# Substitutions in a nanobody against a SURP motif domain-containing protein

The target is a SURP motif domain-containing protein from Bilateria: MPSIDVIQTPIEDGKLTTEEVPTTKPSIGIIYPPPEVRNIVDKTASFVARNGPEFENRIRQNEVNNPKFNFLQPTDAYHGYYQHKVEEFKQGRGTL

The starting nanobody, numbered sequentially along its chain, is: EVQLVESGGGLVQAGGSLRLSCVASGISSDLLFMAWYRQPPGNERDWVATILGDLKFYADSVKGRFTVSRDNAKNTLYLQMNSLEPEDTATYYCWDILNDIWGQGTLVTVSS

Structure prediction before any mutation:
């Protein structure tokens, strides 16, 4: 039978998450698309930012089989970049 | 060389109809993401309609009266304009959004 005394130093979880990251910089986890992909993503993001999430859902459903719009799916590598651009355009800071 | 050329503009009485054409020449896009804009005399260019794939979007001022469509076999974008009003008087432009190419415009004048 093991007889082990356990000495435990208190460890605080979650402390590392207190630092905010500037919103104008690319964050870790956003994959920057190549120019040809970036062009359609940026223009779609501008349209969605202006017209709202209802239009985004319509595009996603209608173009589900079109590879040029794969970035609208949450599983796509460029989806994070797309969401970032939508937010930039909503704030009036995006450029095409 | 890729170019967009609008045609079909002219003088029409209020209540009338016109169909504008926008022909892409040369090696063109598939016309996947296109728009119509118009510039009334002395005013800024205003959005009219957008086509994205098979989806169509319209400015509130033209909903129910204007229809955008595409014929890829002819490399042509259309704007069918019905129930025209004097406020529709403008130079109409097509825009290939993905390639950032504008046509030269076609003048539409709607008289009372």
């Amino acid at each position: 039978m093991p007889s082990i005394d356990v000495i435990q130093t208190p460890i605080e979880d979650g402390k590392l998450t207190t630092e905010e990251v500037p919103t104008t910089k690319p964050s870790i986890g956003i994959i920057y698309p190549p120019p040809e992909v970036r062009n359609i993503v940026d223009k779609t993001a501008s349209f969605v930012a202006r017209n709202g999430p209802e239009f985004e859902n319509r595009i996603r459903q209608n173009e589900v089989n079109n590879p040029k719009f794969n970035f609208l799916q949450p599983t796509d590598a460029y989806h994070g970049y797309y969401q970032h651009k939508v937010e930039e355009f909503k704030q009036g800071r995006g450029t095409l | 060389e890729v170019q967009l050329v609008e045609s079909g503009g002219g003088l029409v009485q209020a209540g009338g109809s016109l169909r504008l054409s926008c022909v892409a020449s040369g090696i063109s896009s598939d016309l996947l993401f296109m728009a119509w804009y118009r510039q009334p005399p002395g005013n800024e260019r205003d959005w009219v309609a957008t086509i994205l794939g098979d989806l169509k979007f319209y400015a509130d001022s033209v909903k129910g009266r204007f229809t955008v469509s595409r014929d890829n076999a002819k490399n042509t974008l259309y704007l069918q304009m019905n129930s025209l009003e004097p406020e529709d008087t403008a130079t109409y432009y097509c825009w290939d959004i993905l390639n950032d190419i504008w046509g030269q415009g076609t003048l539409v004048t709607v008289s009372s």

All structures and changes in binding here are computational predictions, not experimental measurements.

## L32V/D100Y

This variant ranks worse than the starting design, which remains the current lead. The binder's Leu32, in CDR1, rests against target Phe69, while Asp100, in CDR3, only grazes target Lys43. Valine may be too short to reach the ring, or tyrosine too bulky for the interface edge, but the variant has no reliable pose to tell us.

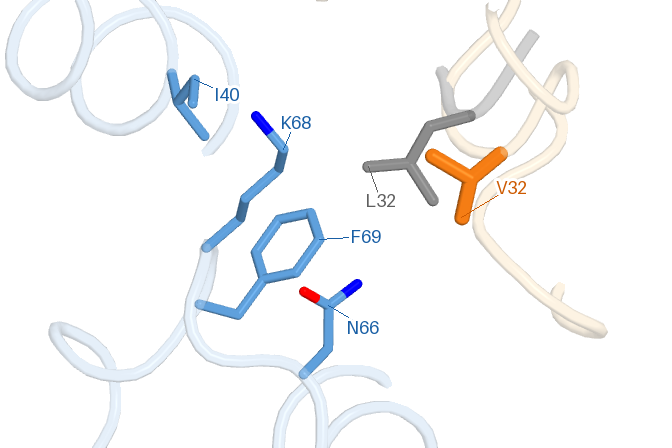
L32V near target Ile40, Asn66, Lys68 and Phe69, with the old side chain gray, the new one orange and target residues blue. Dashes in these pictures mark polar contacts in a single prediction; the discussion ignores those that don't recur across predictions.

## L55R

L55R is predicted to bind more weakly. The binder's Leu55, in CDR2, lies against target Arg58, Ile59 and Asn62. Arginine puts a long, positively charged side chain beside another arginine, which could explain why the model no longer places the nanobody with confidence.

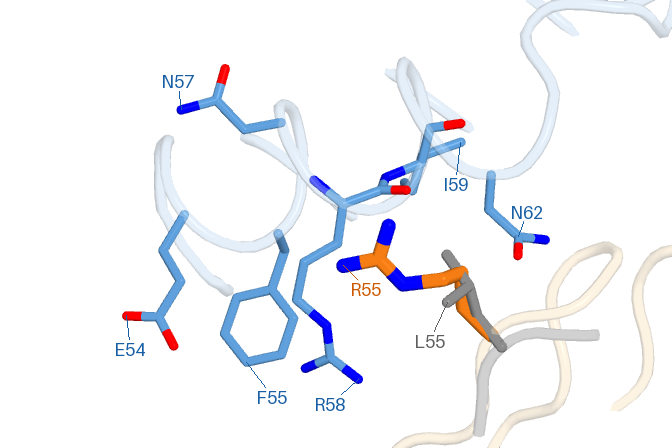
L55R laid onto the earlier pose, near target Phe55, Arg58, Ile59 and Asn62.

## L98Y/D100Y

The calculation disfavors this CDR3 pair. The binder's Leu98 touches target Ile40 and hydrogen-bonds through its backbone to target Asn39. Two large rings might crowd that arrangement, though the pose is uncertain. Both variants containing D100Y carry a second substitution, so its own effect is unknown.

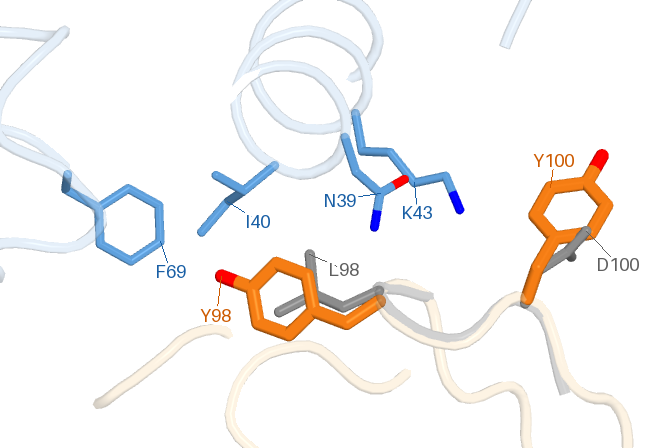
L98Y/D100Y laid onto the earlier pose, near target Asn39, Ile40, Lys43 and Phe69.

## F57L/I97V

This variant ranks about level with the current lead and is not adopted. In CDR2, the binder's Phe57 contacts target Phe47 and Phe55, whereas leucine keeps only Phe55. In CDR3, valine preserves Ile97's packing and backbone hydrogen bond with target Lys43. Modest trimming seems tolerable when both side chains stay hydrophobic.

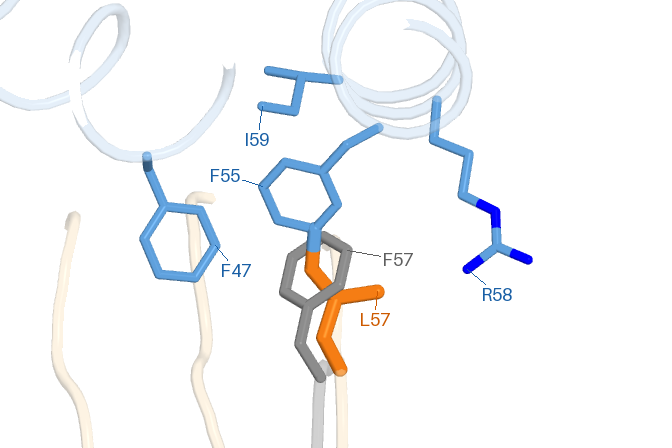
F57L beside target Phe47, Phe55, Arg58 and Ile59.

## G53Y/F57V

Weaker binding is predicted for G53Y/F57V, and no clear binding mode emerges. The binder's Gly53, in CDR2, sits just within reach of target Glu63. Glycine allows backbone shapes that tyrosine adopts poorly, and valine at binder position 57 may be too small to span target Phe47 and Phe55. Either could be responsible.

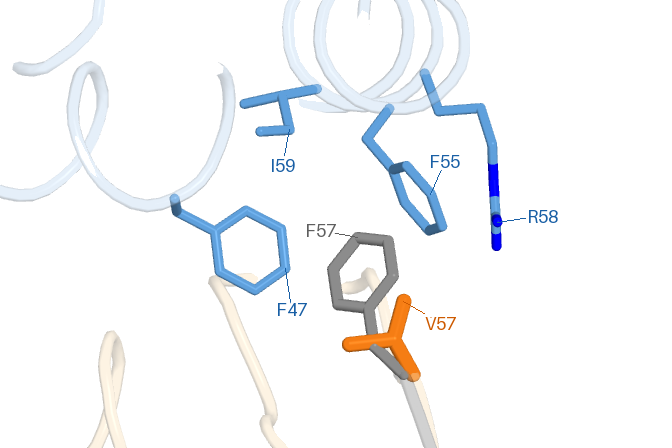
F57V laid onto the earlier pose, near target Phe47, Phe55, Arg58 and Ile59.

## D54N/L55F

The calculation shows little change, so the current lead stays. The binder's Asp54, in CDR2, only brushes target Asn62 and Glu63. In the variant, the nanobody shifts and both new residues form backbone hydrogen bonds to Glu63. The new ring keeps target Arg58 and Asn62 but trades Ile59 for target Phe55. Binder Leu32 and Leu98 also reach target Lys68 and Lys43, respectively. Extra contacts need not improve a ranking.

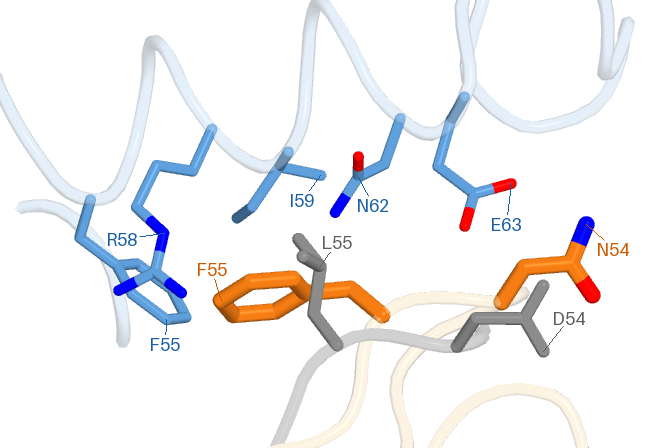
D54N/L55F beside target Phe55, Arg58, Ile59, Asn62 and Glu63.

## F33D/L52Y

This pair ranks worse. The binder's Phe33, in CDR1, leans on target Phe47, and Leu52, in CDR2, nestles against target Ile59 and Phe69. Aspartate brings a charge to a hydrophobic surface, while tyrosine needs more room than leucine. Both are plausible costs, but the modelled complex is too uncertain to separate them.

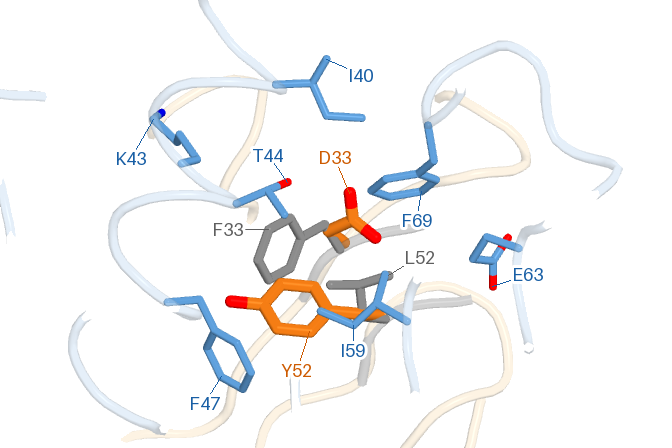
F33D/L52Y laid onto the earlier pose, near target Lys43, Phe47, Ile59 and Phe69.

## G53R/D100F

G53R/D100F is disfavored by the calculation and yields no trustworthy pose. The binder's Gly53 and Asp100 make only glancing contact with target Glu63 and Lys43, respectively. Arginine might seem a natural partner for the glutamate, but a nearby opposite charge helps only if the loop can accommodate it. The old contacts do little to explain this result.

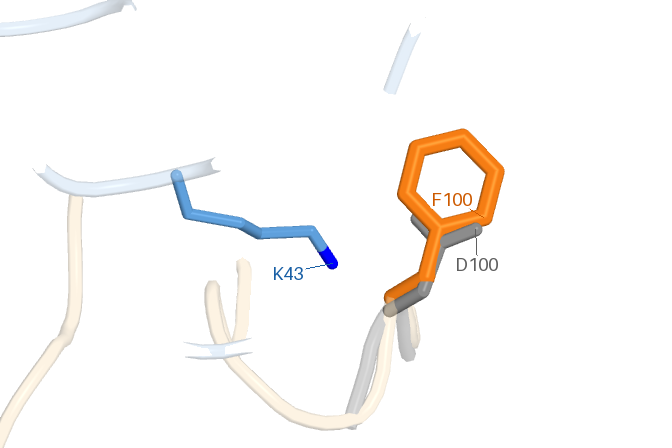
D100F laid onto the earlier pose, near target Lys43.

## L55Q/F57V

The prediction here is weaker binding, with the nanobody's placement unresolved. Glutamine puts a polar amide where binder Leu55 meets target Arg58, Ile59 and Asn62, and valine removes the ring that contacts target Phe47 and Phe55. Together they may strip too much nonpolar surface from CDR2.

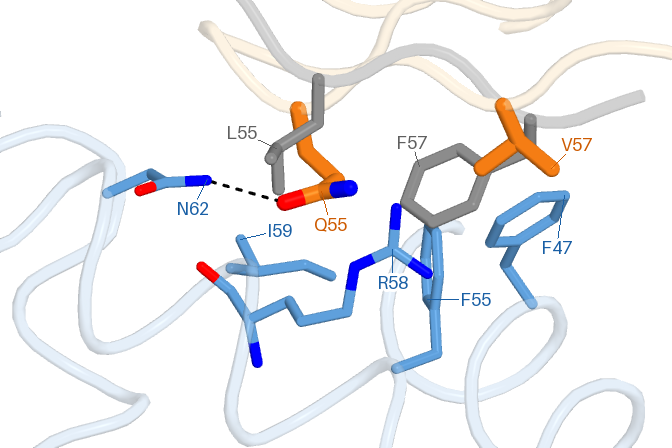
L55Q/F57V beside target Phe47, Phe55, Arg58, Ile59 and Asn62.

## F33E/L52Y

This variant ranks below the current lead and has no dependable pose. Glutamate reaches farther than aspartate but still puts a charge at the binder position facing target Phe47. Because tyrosine again replaces the binder's Leu52 against target Ile59 and Phe69, the acid cannot be singled out.

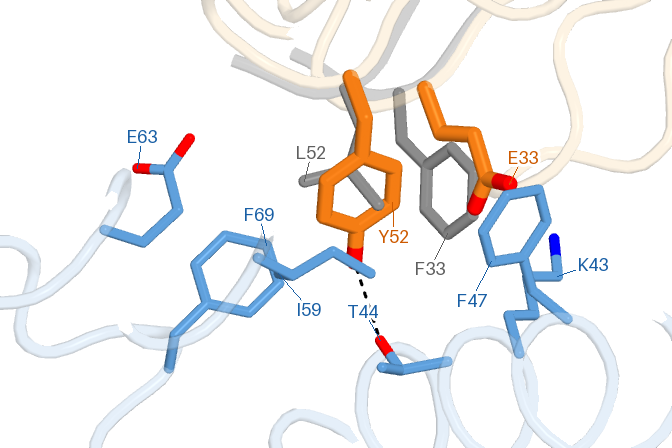
F33E/L52Y beside target Lys43, Phe47, Ile59 and Phe69.

## L52V/L55W

L52V/L55W is expected to bind more weakly. It shortens the binder side chain that touches target Ile59 and Phe69 and enlarges the one against target Arg58, Ile59 and Asn62. Both stay hydrophobic, which suggests that shape matters too, although the model settles on no convincing arrangement.

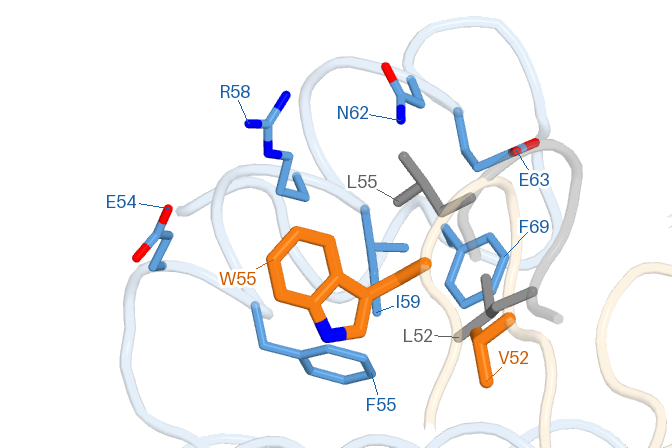
L52V/L55W beside target Arg58, Ile59, Asn62 and Phe69.

## G53F/L55K

The calculation disfavors these substitutions and leaves the pose in doubt. Lysine at binder position 55 brings a positive charge toward target Arg58, echoing L55R. Phenylalanine in place of the binder's Gly53, near target Glu63, may also strain or crowd the loop.

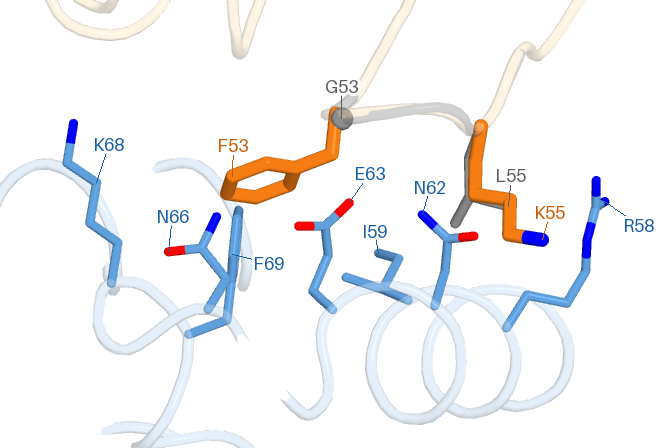
G53F/L55K laid onto the earlier pose, near target Arg58, Ile59, Asn62 and Glu63.

## F57V/L98F

This combination ranks worse. The binder loses its ring against target Phe47 and Phe55 and gains one where Leu98 meets target Asn39 and Ile40. No reliable complex shows what that exchange does. Every variant with F57V has fared worse, which casts suspicion on it, but each had a second substitution.

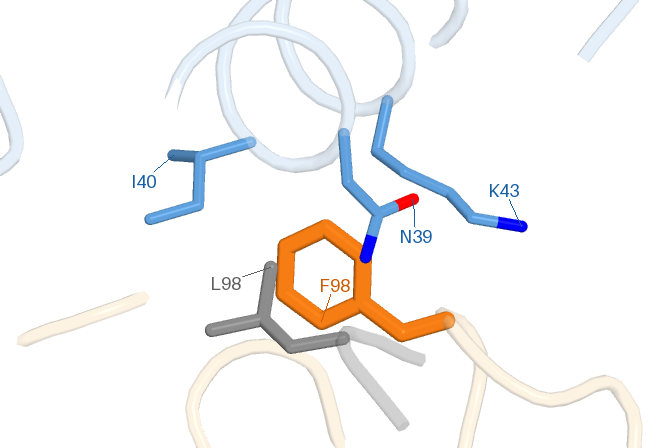
L98F beside target Asn39, Ile40 and Lys43.

## F33Y/L55I

F33Y/L55I is predicted to bind more weakly. Tyrosine adds a hydroxyl to the binder ring touching target Phe47, and isoleucine rearranges the side chain against target Arg58, Ile59 and Asn62. The old contacts offer no clear reason why such conservative changes leave the pose uncertain.

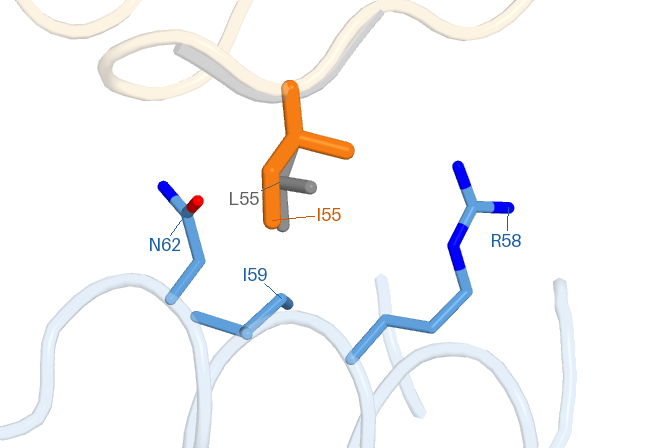
L55I laid onto the earlier pose, near target Arg58, Ile59 and Asn62.

## L55V/D100N

L55V/D100N is predicted to bind far more tightly and becomes the current lead. The binder's Val55 keeps target Arg58 and Asn62 but lets go of Ile59. Asn100 has no persistent target contact, where aspartate grazed Lys43.

The nanobody also shifts: its Leu32 now reaches target Lys68, and its Lys56 forms a backbone hydrogen bond to target Arg58. The binder's Asp54 ends up near target Glu63, a potentially repulsive pairing. The shorter valine may let CDR2 settle differently, but the gain cannot be assigned to either substitution alone.

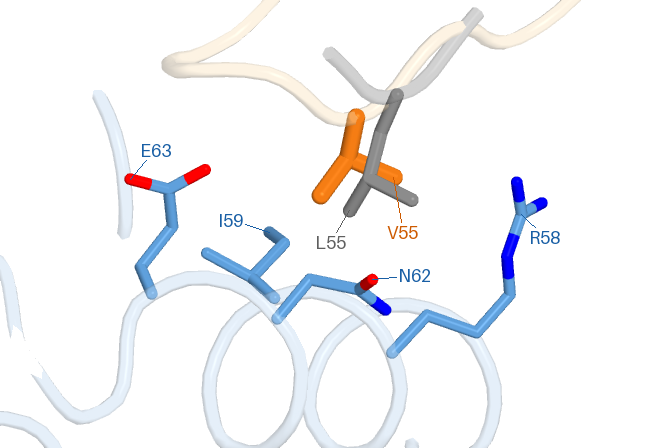
L55V beside target Arg58, Ile59, Asn62 and Glu63.

## K56Q/L98Y

This variant ranks far worse than the current lead and has no credible pose. In the lead, binder Leu98 packs against target Ile40 and Lys43, with backbone hydrogen bonds to Asn39 and Lys43. Glutamine could in principle preserve the backbone bond from binder Lys56, in CDR2, to target Arg58. That makes crowding by tyrosine a reasonable, unproven suspect.

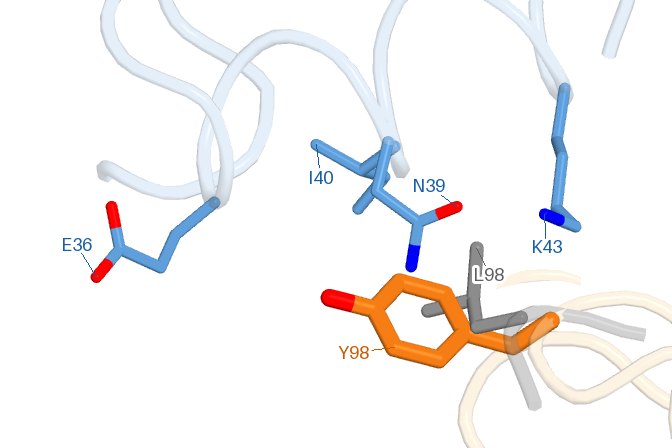
L98Y beside target Glu36, Asn39, Ile40 and Lys43.

## D30P/L52K

The calculation strongly disfavors D30P/L52K and cannot place it confidently. Proline removes the charge behind the salt bridge from binder Asp30, in CDR1, to target Lys68, and constrains the backbone. Lysine introduces a charge where binder Leu52 now contacts target Phe47, Ile59 and Phe69. Either change could be costly.

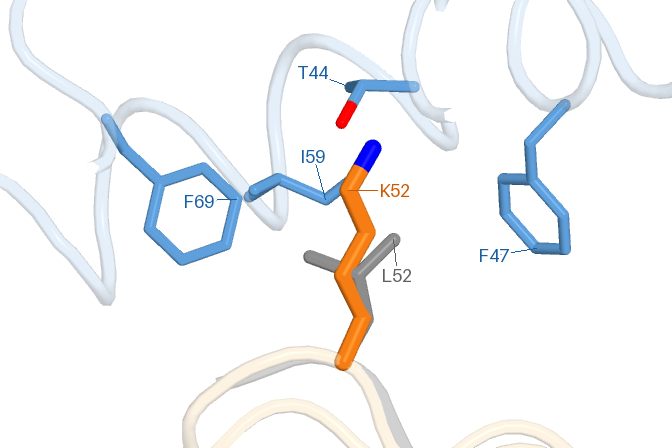
L52K laid onto the earlier pose, near target Thr44, Phe47, Ile59 and Phe69.

## F33I

F33I ranks better and becomes the current lead. The binder's Phe33 presses on target Lys43 and Phe47, while isoleucine only skims target Ile40, Lys43 and Thr44. Binder Leu98 gains packing against target Asn39, but Ile97 loses its backbone hydrogen bond to target Lys43. The contacts alone do not explain the improvement. Perhaps a smaller, still nonpolar side chain lets its neighbors fit more comfortably.

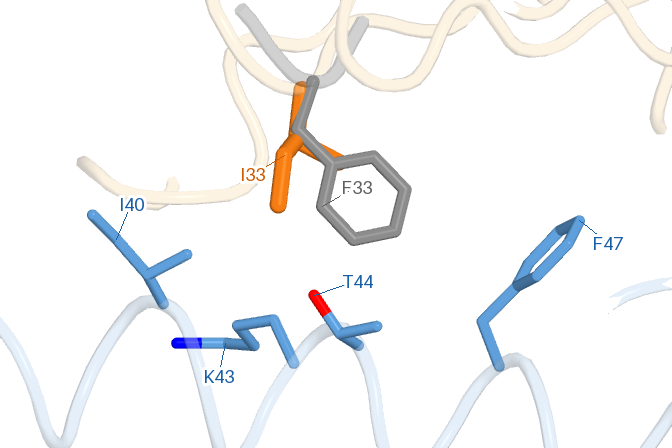
F33I beside target Ile40, Lys43, Thr44 and Phe47.

## L52I/D54T

Tighter binding is predicted for this pair, making it the current lead. The binder's Ile52 retains leucine's contacts with target Phe47, Ile59 and Phe69. Thr54 keeps aspartate's backbone hydrogen bond to target Glu63, removes the like-charge pairing, and adds packing and a further hydrogen bond to that residue. Binder Ile97 also recovers its backbone bond to target Lys43. Offering the glutamate a hydroxyl in place of an acid is an appealing explanation, though isoleucine may contribute.

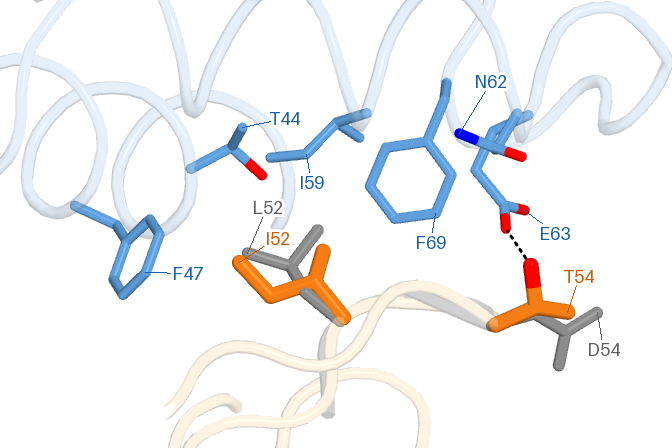
L52I/D54T beside target Phe47, Ile59, Glu63 and Phe69.

## The final design

The best design overall carries F33I/L52I/D54T/L55V/D100N. It has a confidently modelled interface and is predicted to bind far more tightly than the starting nanobody.

Its sequence is: EVQLVESGGGLVQAGGSLRLSCVASGISSDLLIMAWYRQPPGNERDWVATIIGTVKFYADSVKGRFTVSRDNAKNTLYLQMNSLEPEDTATYYCWDILNNIWGQGTLVTVSS

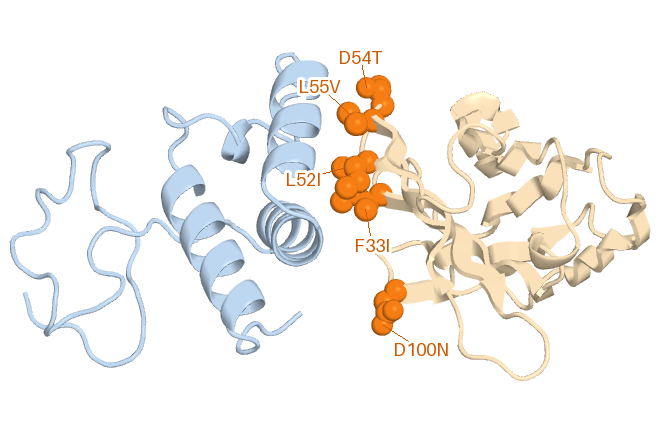
The final complex, with the target pale blue, the binder pale orange and side chains that differ from the start as orange spheres.

## What this target wants from a binder

The predictions favor hydrophobic side chains over the target's Phe47, Phe55, Ile59 and Phe69. Binder Ile52 and Phe57 cover that surface, helped by Thr50 against Phe47 and Leu32 against Phe69. Leucine or isoleucine suits binder position 52, and position 57 appears to accept leucine as well as phenylalanine. At binder position 33, isoleucine is favored over phenylalanine despite making less contact.

Around that center, the favored binder has a compact valine at 55 against target Arg58 and Asn62, and a neutral hydrogen-bonding threonine at 54 facing target Glu63. It keeps the acidic Asp30 for target Lys68 and the backbone bond from Lys56 to target Arg58. In CDR3, aliphatic residues at 97 and 98 lie along target Asn39, Ile40 and Lys43, secured by backbone hydrogen bonds. Binder position 100 seems to need no direct contact.

The calculations argue against a positive charge at binder position 55. They also disfavor variants with charges at 33 or 52, large residues replacing Gly53, valine at 57, or aromatic rings at 52, 98 or 100. Those warnings come from paired substitutions with uncertain poses, so they are more tentative.